# Editing a minibinder against a bacterial DUF7718 domain-containing protein

Target, a bacterial DUF7718 domain-containing protein: MRKKKRKQKSRVNSDKRLTQYNLSTNNRITYVYEHLPNKNTTEIICVSLDIKIIDDWVTIIYYDSHHSGILHRHTRIAYNDDADIVDYDRVKRKGTWNKLLHWAIEDIKNNYLWYKRKFLRLNKPLLKDIEVEEY

Starting binder: MTLEEMIIKYGKKVSENGNLSGLVPLSDDELLELAKELVKALKSGKYSKKQREQFEDLLVVIADFLFGVDYSLFGNFDEPFNRAVEVVEAQ

Every structure and outcome here is computed rather than measured, with binding judged by scoring predicted interfaces.

## 1. S21G and Y71F

The first candidate combines S21G and Y71F and is level with the starting design by the score. Binder loop position 21 grazes target N111 with or without a side chain. Removing the hydroxyl at loop position 71 brings only a faint touch with target Y88, while binder D57 loses its salt bridge to target R90. The starting design remains the running best.

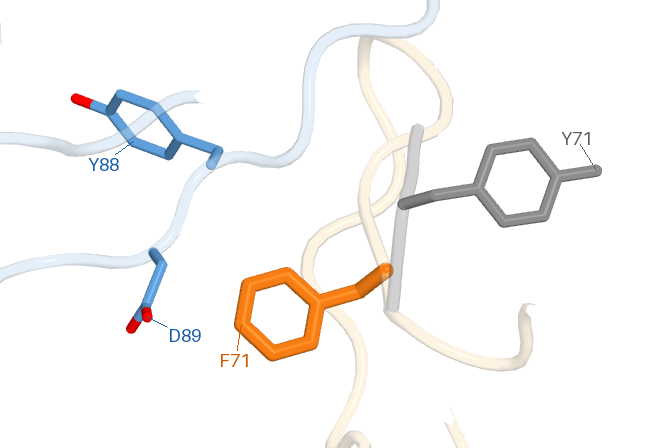
Y71F near target Y88 and D89, with the old binder overlaid on the new pose, the old side chain gray, the new one orange and target residues blue. These views use one predicted model apiece and draw its polar contacts as dashes; the text goes by what most predictions agree on, which may be fewer bonds.

## 2. S21L and E56A

With S21L and E56A, predicted binding is essentially unchanged. The larger leucine rests against target N110, while alanine in helix 3 gives up the salt bridge to target R90. The effects may cancel, or both may be small. Neither edit is kept.

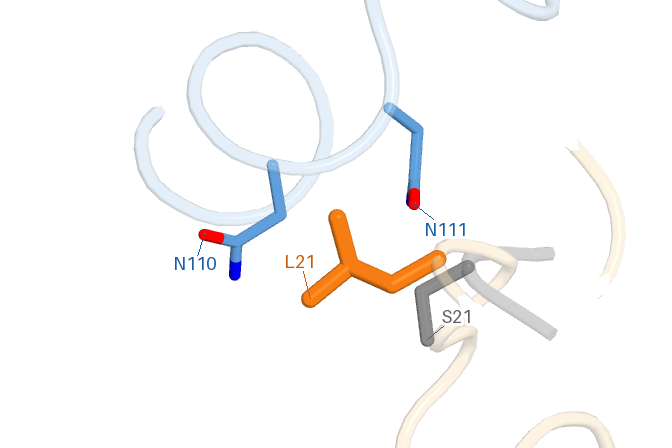
S21L beside target N110 and N111.

## 3. G18E

G18E leaves the prediction about where it was. The binder loop retains its backbone hydrogen bond to target N111, and the glutamate adds a salt bridge to target R73 and contact with W103. However, it also approaches the target's acidic D89 and D107, and binder D57 loses its bridge to R90, which may offset the gains. Glycine stays.

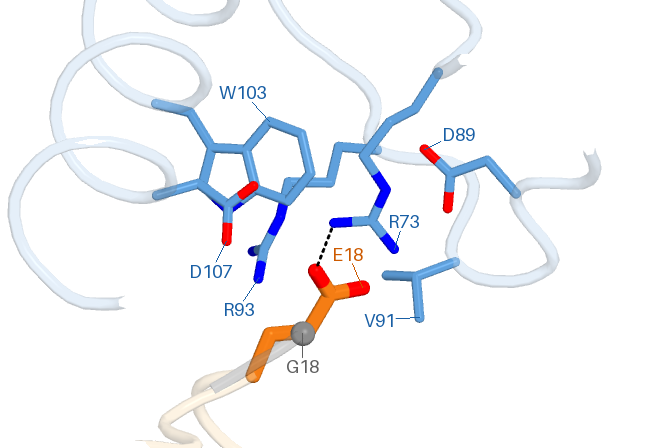
G18E among target R73, D89, W103 and D107.

## 4. E16W

The E16W candidate ties with the running best by the score and is set aside. The glutamate in helix 1 has no lasting target contact. Although the binder repositions, the tryptophan only skims target R93 and W103, probably burying too little of its ring to help.

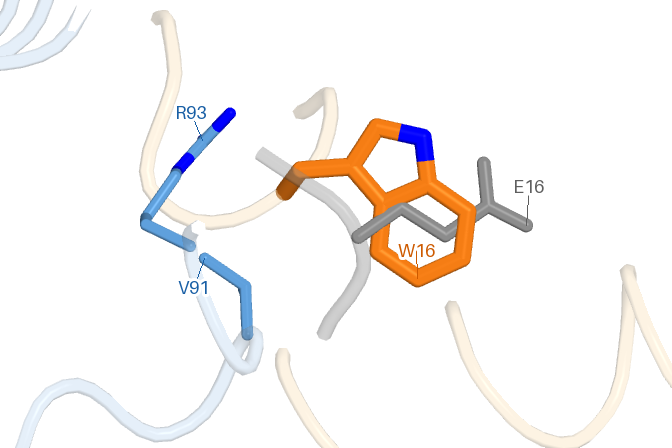
E16W near target V91 and R93.

## 5. N19Q

N19Q makes no real difference to predicted binding. Glutamine carries the same amide one carbon farther from the binder's loop, yet still only brushes target N111. Asparagine is retained.

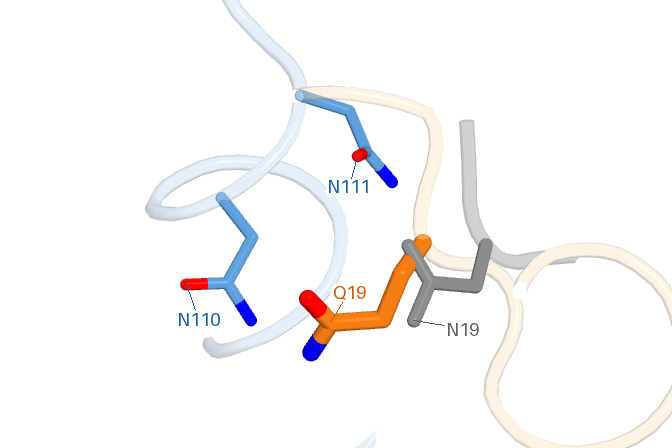
N19Q beside target N110 and N111.

## 6. L23V and V24Y

Together, L23V and V24Y come out far behind in the prediction. In the running best's loop, L23 leans on target W114, while V24 lies against target L113 and W114 and hydrogen-bonds through its backbone to R117. The candidate cannot be placed reliably, so its contacts are unknown. Shortening one side chain and enlarging its neighbor may spoil a close hydrophobic fit, but neither edit can be blamed individually. Both are dropped.

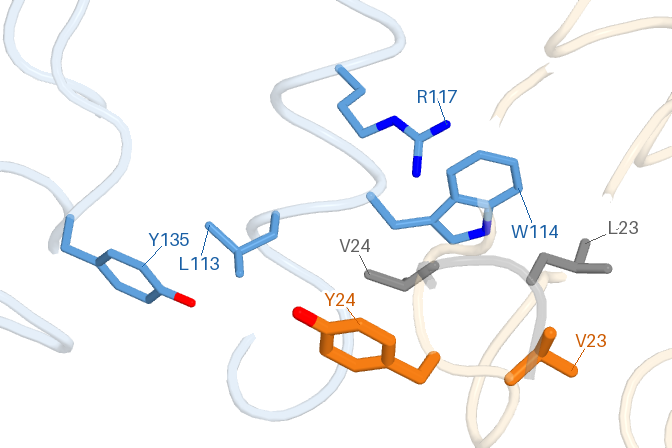
L23V and V24Y with target L113, W114 and R117.

## 7. P80K

The P80K candidate is predicted to bind more tightly and becomes the running best. Proline in helix 4 makes no persistent target contact, and the lysine only lightly touches target D87 and Y88. A positive charge near D87, or relief from proline's backbone constraint, could help, but such slight contacts do not establish the cause.

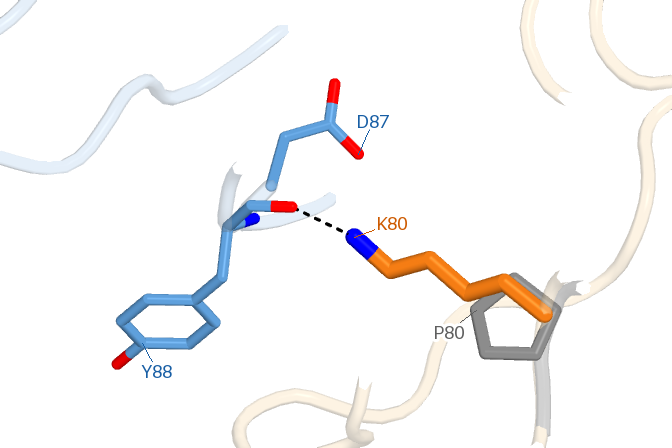
P80K near target D87 and Y88, with the old binder overlaid on the new pose.

## 8. D28E

D28E neither gains nor loses appreciably by the score. Both acids form a salt bridge from binder helix 2 to target R121. The longer glutamate also lies along that arginine, apparently to little benefit, and the edit is not adopted here.

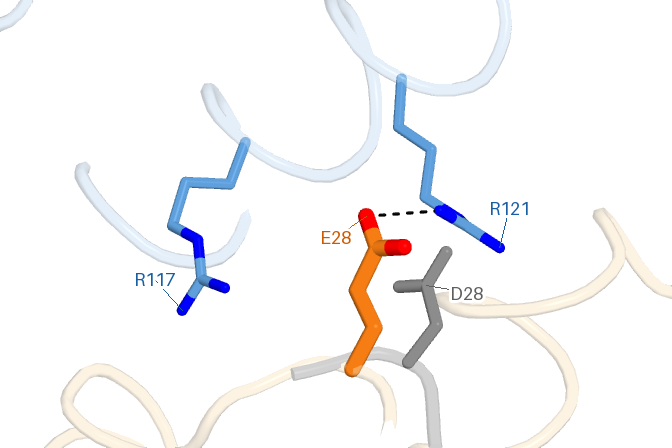
D28E with target R117 and R121.

## 9. L23T

With L23T, the binder is predicted to bind much more weakly. The small, polar threonine loses leucine's contact with target W114, and the binder moves. Binder G18 and L20 lose their backbone hydrogen bonds to target N111, and a new hydrogen bond from binder N19 to target Y115 does not compensate. L23 stays, and its hydrophobic reach seems to anchor the loop, consistent with candidate 6.

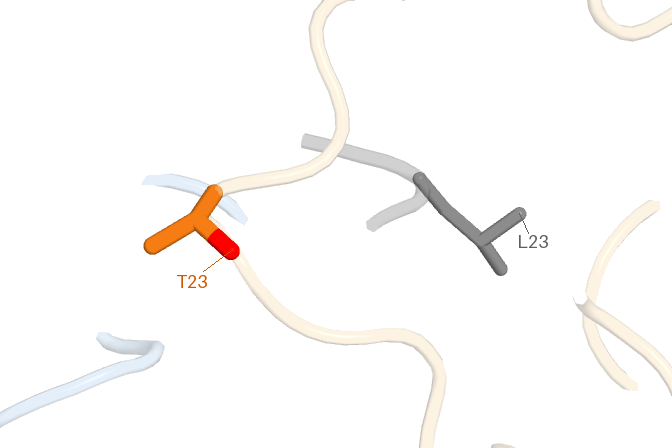
L23T, with the old binder overlaid on the new pose and no target residue close enough to draw.

## 10. D28E and E53K

Pairing D28E with E53K gives a candidate that is superior by the score, and both edits enter the running best. E28 meets target R121 as in candidate 8, where it changed little alone, so the gain points to E53K or the combination. In helix 3, K53 gives up glutamate's contact with target R90, and elsewhere binder D70 approaches the like-charged target D87. These contacts do not explain the improvement.

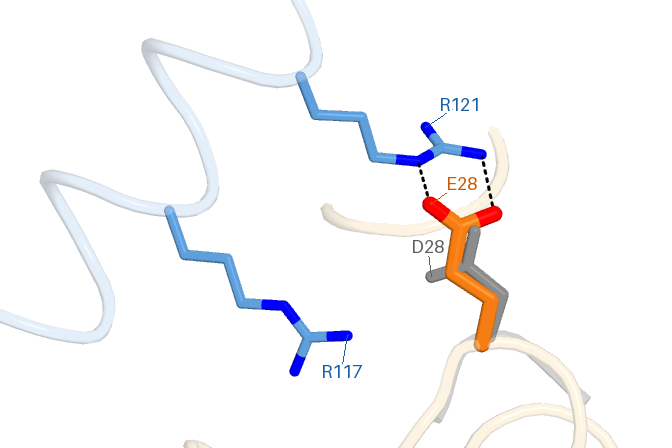
D28E alongside target R117 and R121.

## 11. L20P

L20P comes out ahead in the prediction and is carried forward. Like leucine, proline nestles against target N111, W114 and Y115, but it has no backbone NH to donate. The backbone hydrogen bonds from binder positions 18 and 20 to N111 disappear, as does one from binder L26 to target R117.

In exchange, the binder settles differently: its N17 backbone hydrogen-bonds to target R93 and W103, and its N19 rests against W103. The rigid proline probably favors this loop arrangement.

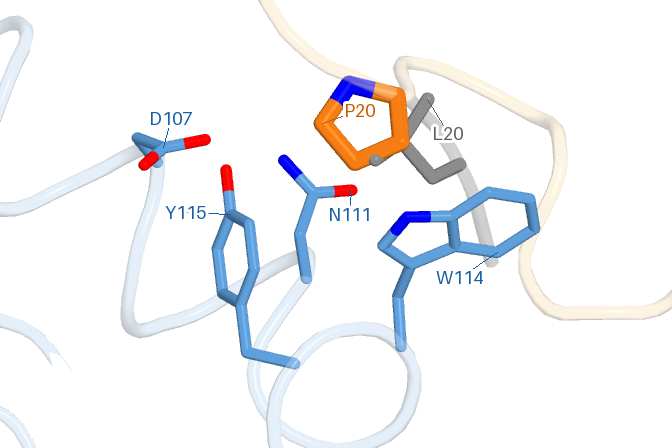
L20P with target D107, N111, W114 and Y115.

## 12. D70S

D70S is on a par with the running best by the score. The loop aspartate contacts target I85 and forms a salt bridge to R90, but also sits near acidic D87. Serine just grazes I85, and binder K80 no longer lies close to the like-charged R90. Attraction and repulsion disappear together, perhaps cancelling. D70 stays.

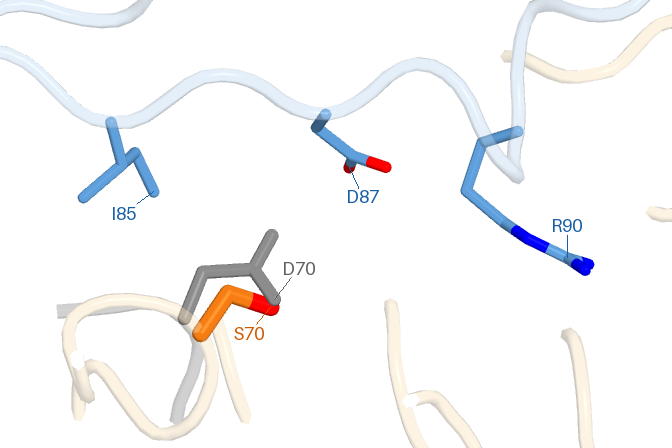
D70S near target I85, D87 and R90.

## 13. N19M

Predicted binding is far weaker with N19M, which is discarded. Methionine still lies against target W103 and D107, but cannot reproduce asparagine's hydrogen bond to D107. Leaving that carboxylate beside a nonpolar group is the likely cost. Candidate 5 tolerated glutamine, but it kept an amide and came before this loop rearranged.

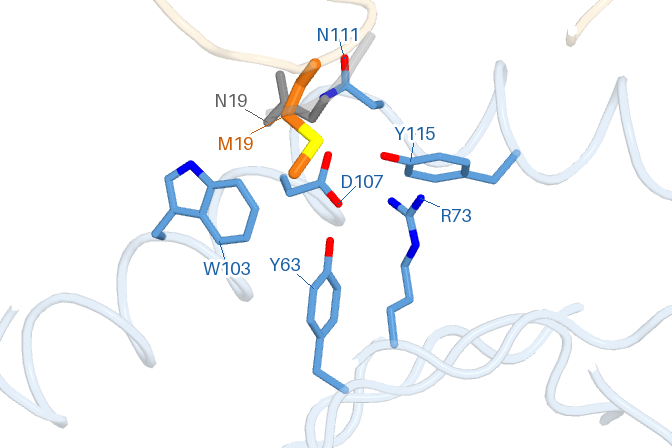
N19M with target R73, W103, D107 and N111.

## 14. E28N

The prediction hardly moves with E28N. The neutral amide trades the salt bridge to target R121 for a glancing contact, while binder K80 again leaves the vicinity of target R90. E28 remains, though its bridge appears dispensable.

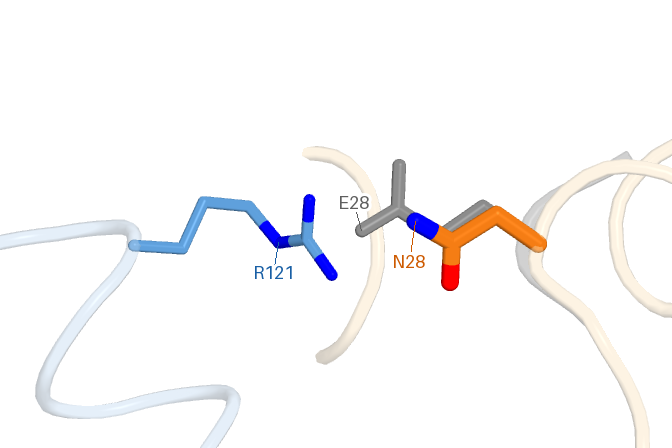
E28N beside target R121.

## 15. P20K and E79K

The candidate with P20K and E79K is inferior by the score. Binder K20 hydrogen-bonds to target N111 and Y115 but brings positive charge near R73. The binder shifts, restoring its G18 bond to N111 while losing the N17 bonds to target R93 and W103 and the N19 contact with W103. Position 79 in helix 4 stays clear of the target, so the loop change is the likelier cause. Neither edit is kept.

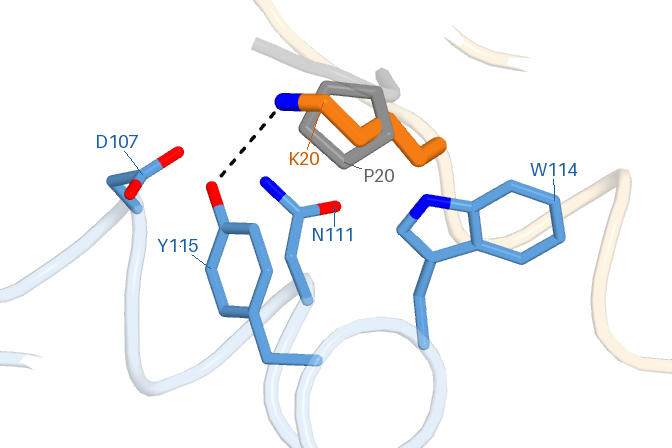
P20K with target D107, N111, W114 and Y115.

## 16. L66E

L66E falls far behind in the prediction and is dropped. The leucine in helix 3 has only marginal contact with target R121, yet the glutamate version yields no trustworthy complex. The new charge may disrupt the binder's own hydrophobic packing, since the original target contact alone does not account for the loss.

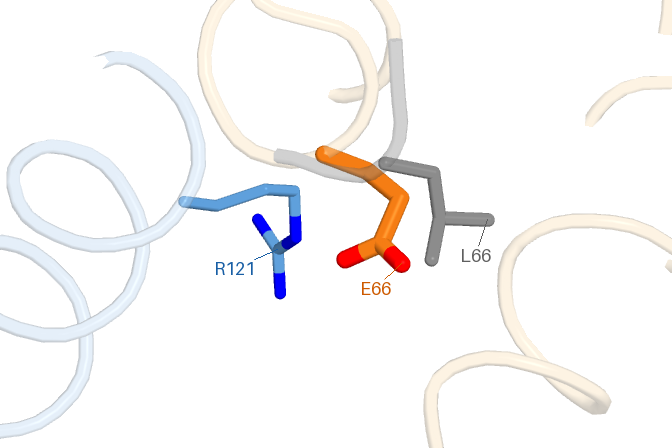
L66E near target R121.

## 17. D70S and E79K

Combining D70S and E79K leaves predicted binding much the same, and the running best stands. Binder S70 gives up aspartate's interactions with target I85, D87 and R90, and K79 finds no partner. Alongside candidate 12, this suggests that E79K matters little.

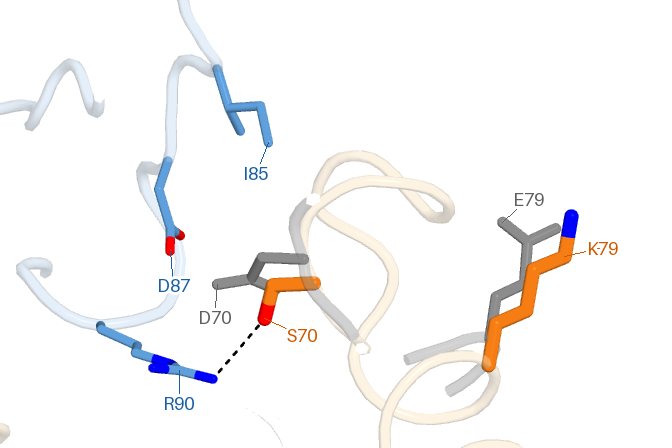
D70S and E79K with target I85, D87 and R90.

## 18. P20K and G22M

With P20K and G22M, the binder is predicted to bind more weakly, so neither is adopted. Loop position 22 does not engage the target before or after. Binder K20 again hydrogen-bonds to target N111 and Y115, and the loop again loses its hold on target R93 and W103. This time there is no close approach to R73, so the lost loop arrangement better explains both lysine candidates, although P20K is never tested alone.

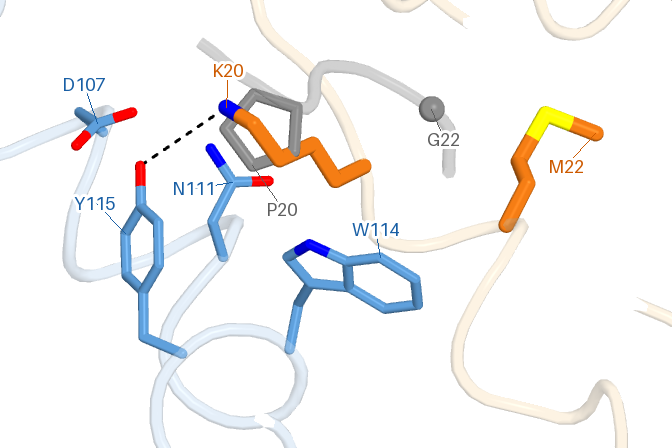
P20K and G22M with target D107, N111, W114 and Y115.

## The overall best

Candidate 11, carrying L20P, D28E, E53K and P80K, is the overall best. It has a confidently modelled interface and is predicted to bind far more tightly than the starting design.

Final binder: MTLEEMIIKYGKKVSENGNPSGLVPLSEDELLELAKELVKALKSGKYSKKQRKQFEDLLVVIADFLFGVDYSLFGNFDEKFNRAVEVVEAQ

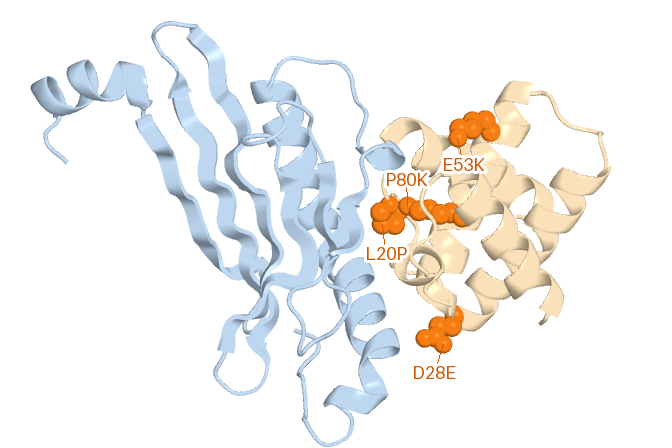
The final complex, with the target pale blue, the binder pale orange and side chains that differ from the start shown as orange spheres.

## What this target wants from a binder

The predictions favor hydrophobic side chains around target W114, supplied by binder P20, L23, L31, V61 and F65, with V24 against neighboring target L113. They favor proline at binder position 20, where it accompanies backbone bonds from N17 to target R93 and W103, and a polar side chain at 19 that can hydrogen-bond to target D107.

Binder D64 pairs with target K118, and binder Y71 lies against target I77, I85 and L122, though neither is tested alone. The salt bridges from binder positions 28 and 70 appear optional. Lysines at 53 and 80 accompany predicted gains for unclear reasons.

The predictions argue against shrinking binder L23, making position 19 nonpolar, placing an acid at 66 and, less certainly, replacing P20 with lysine.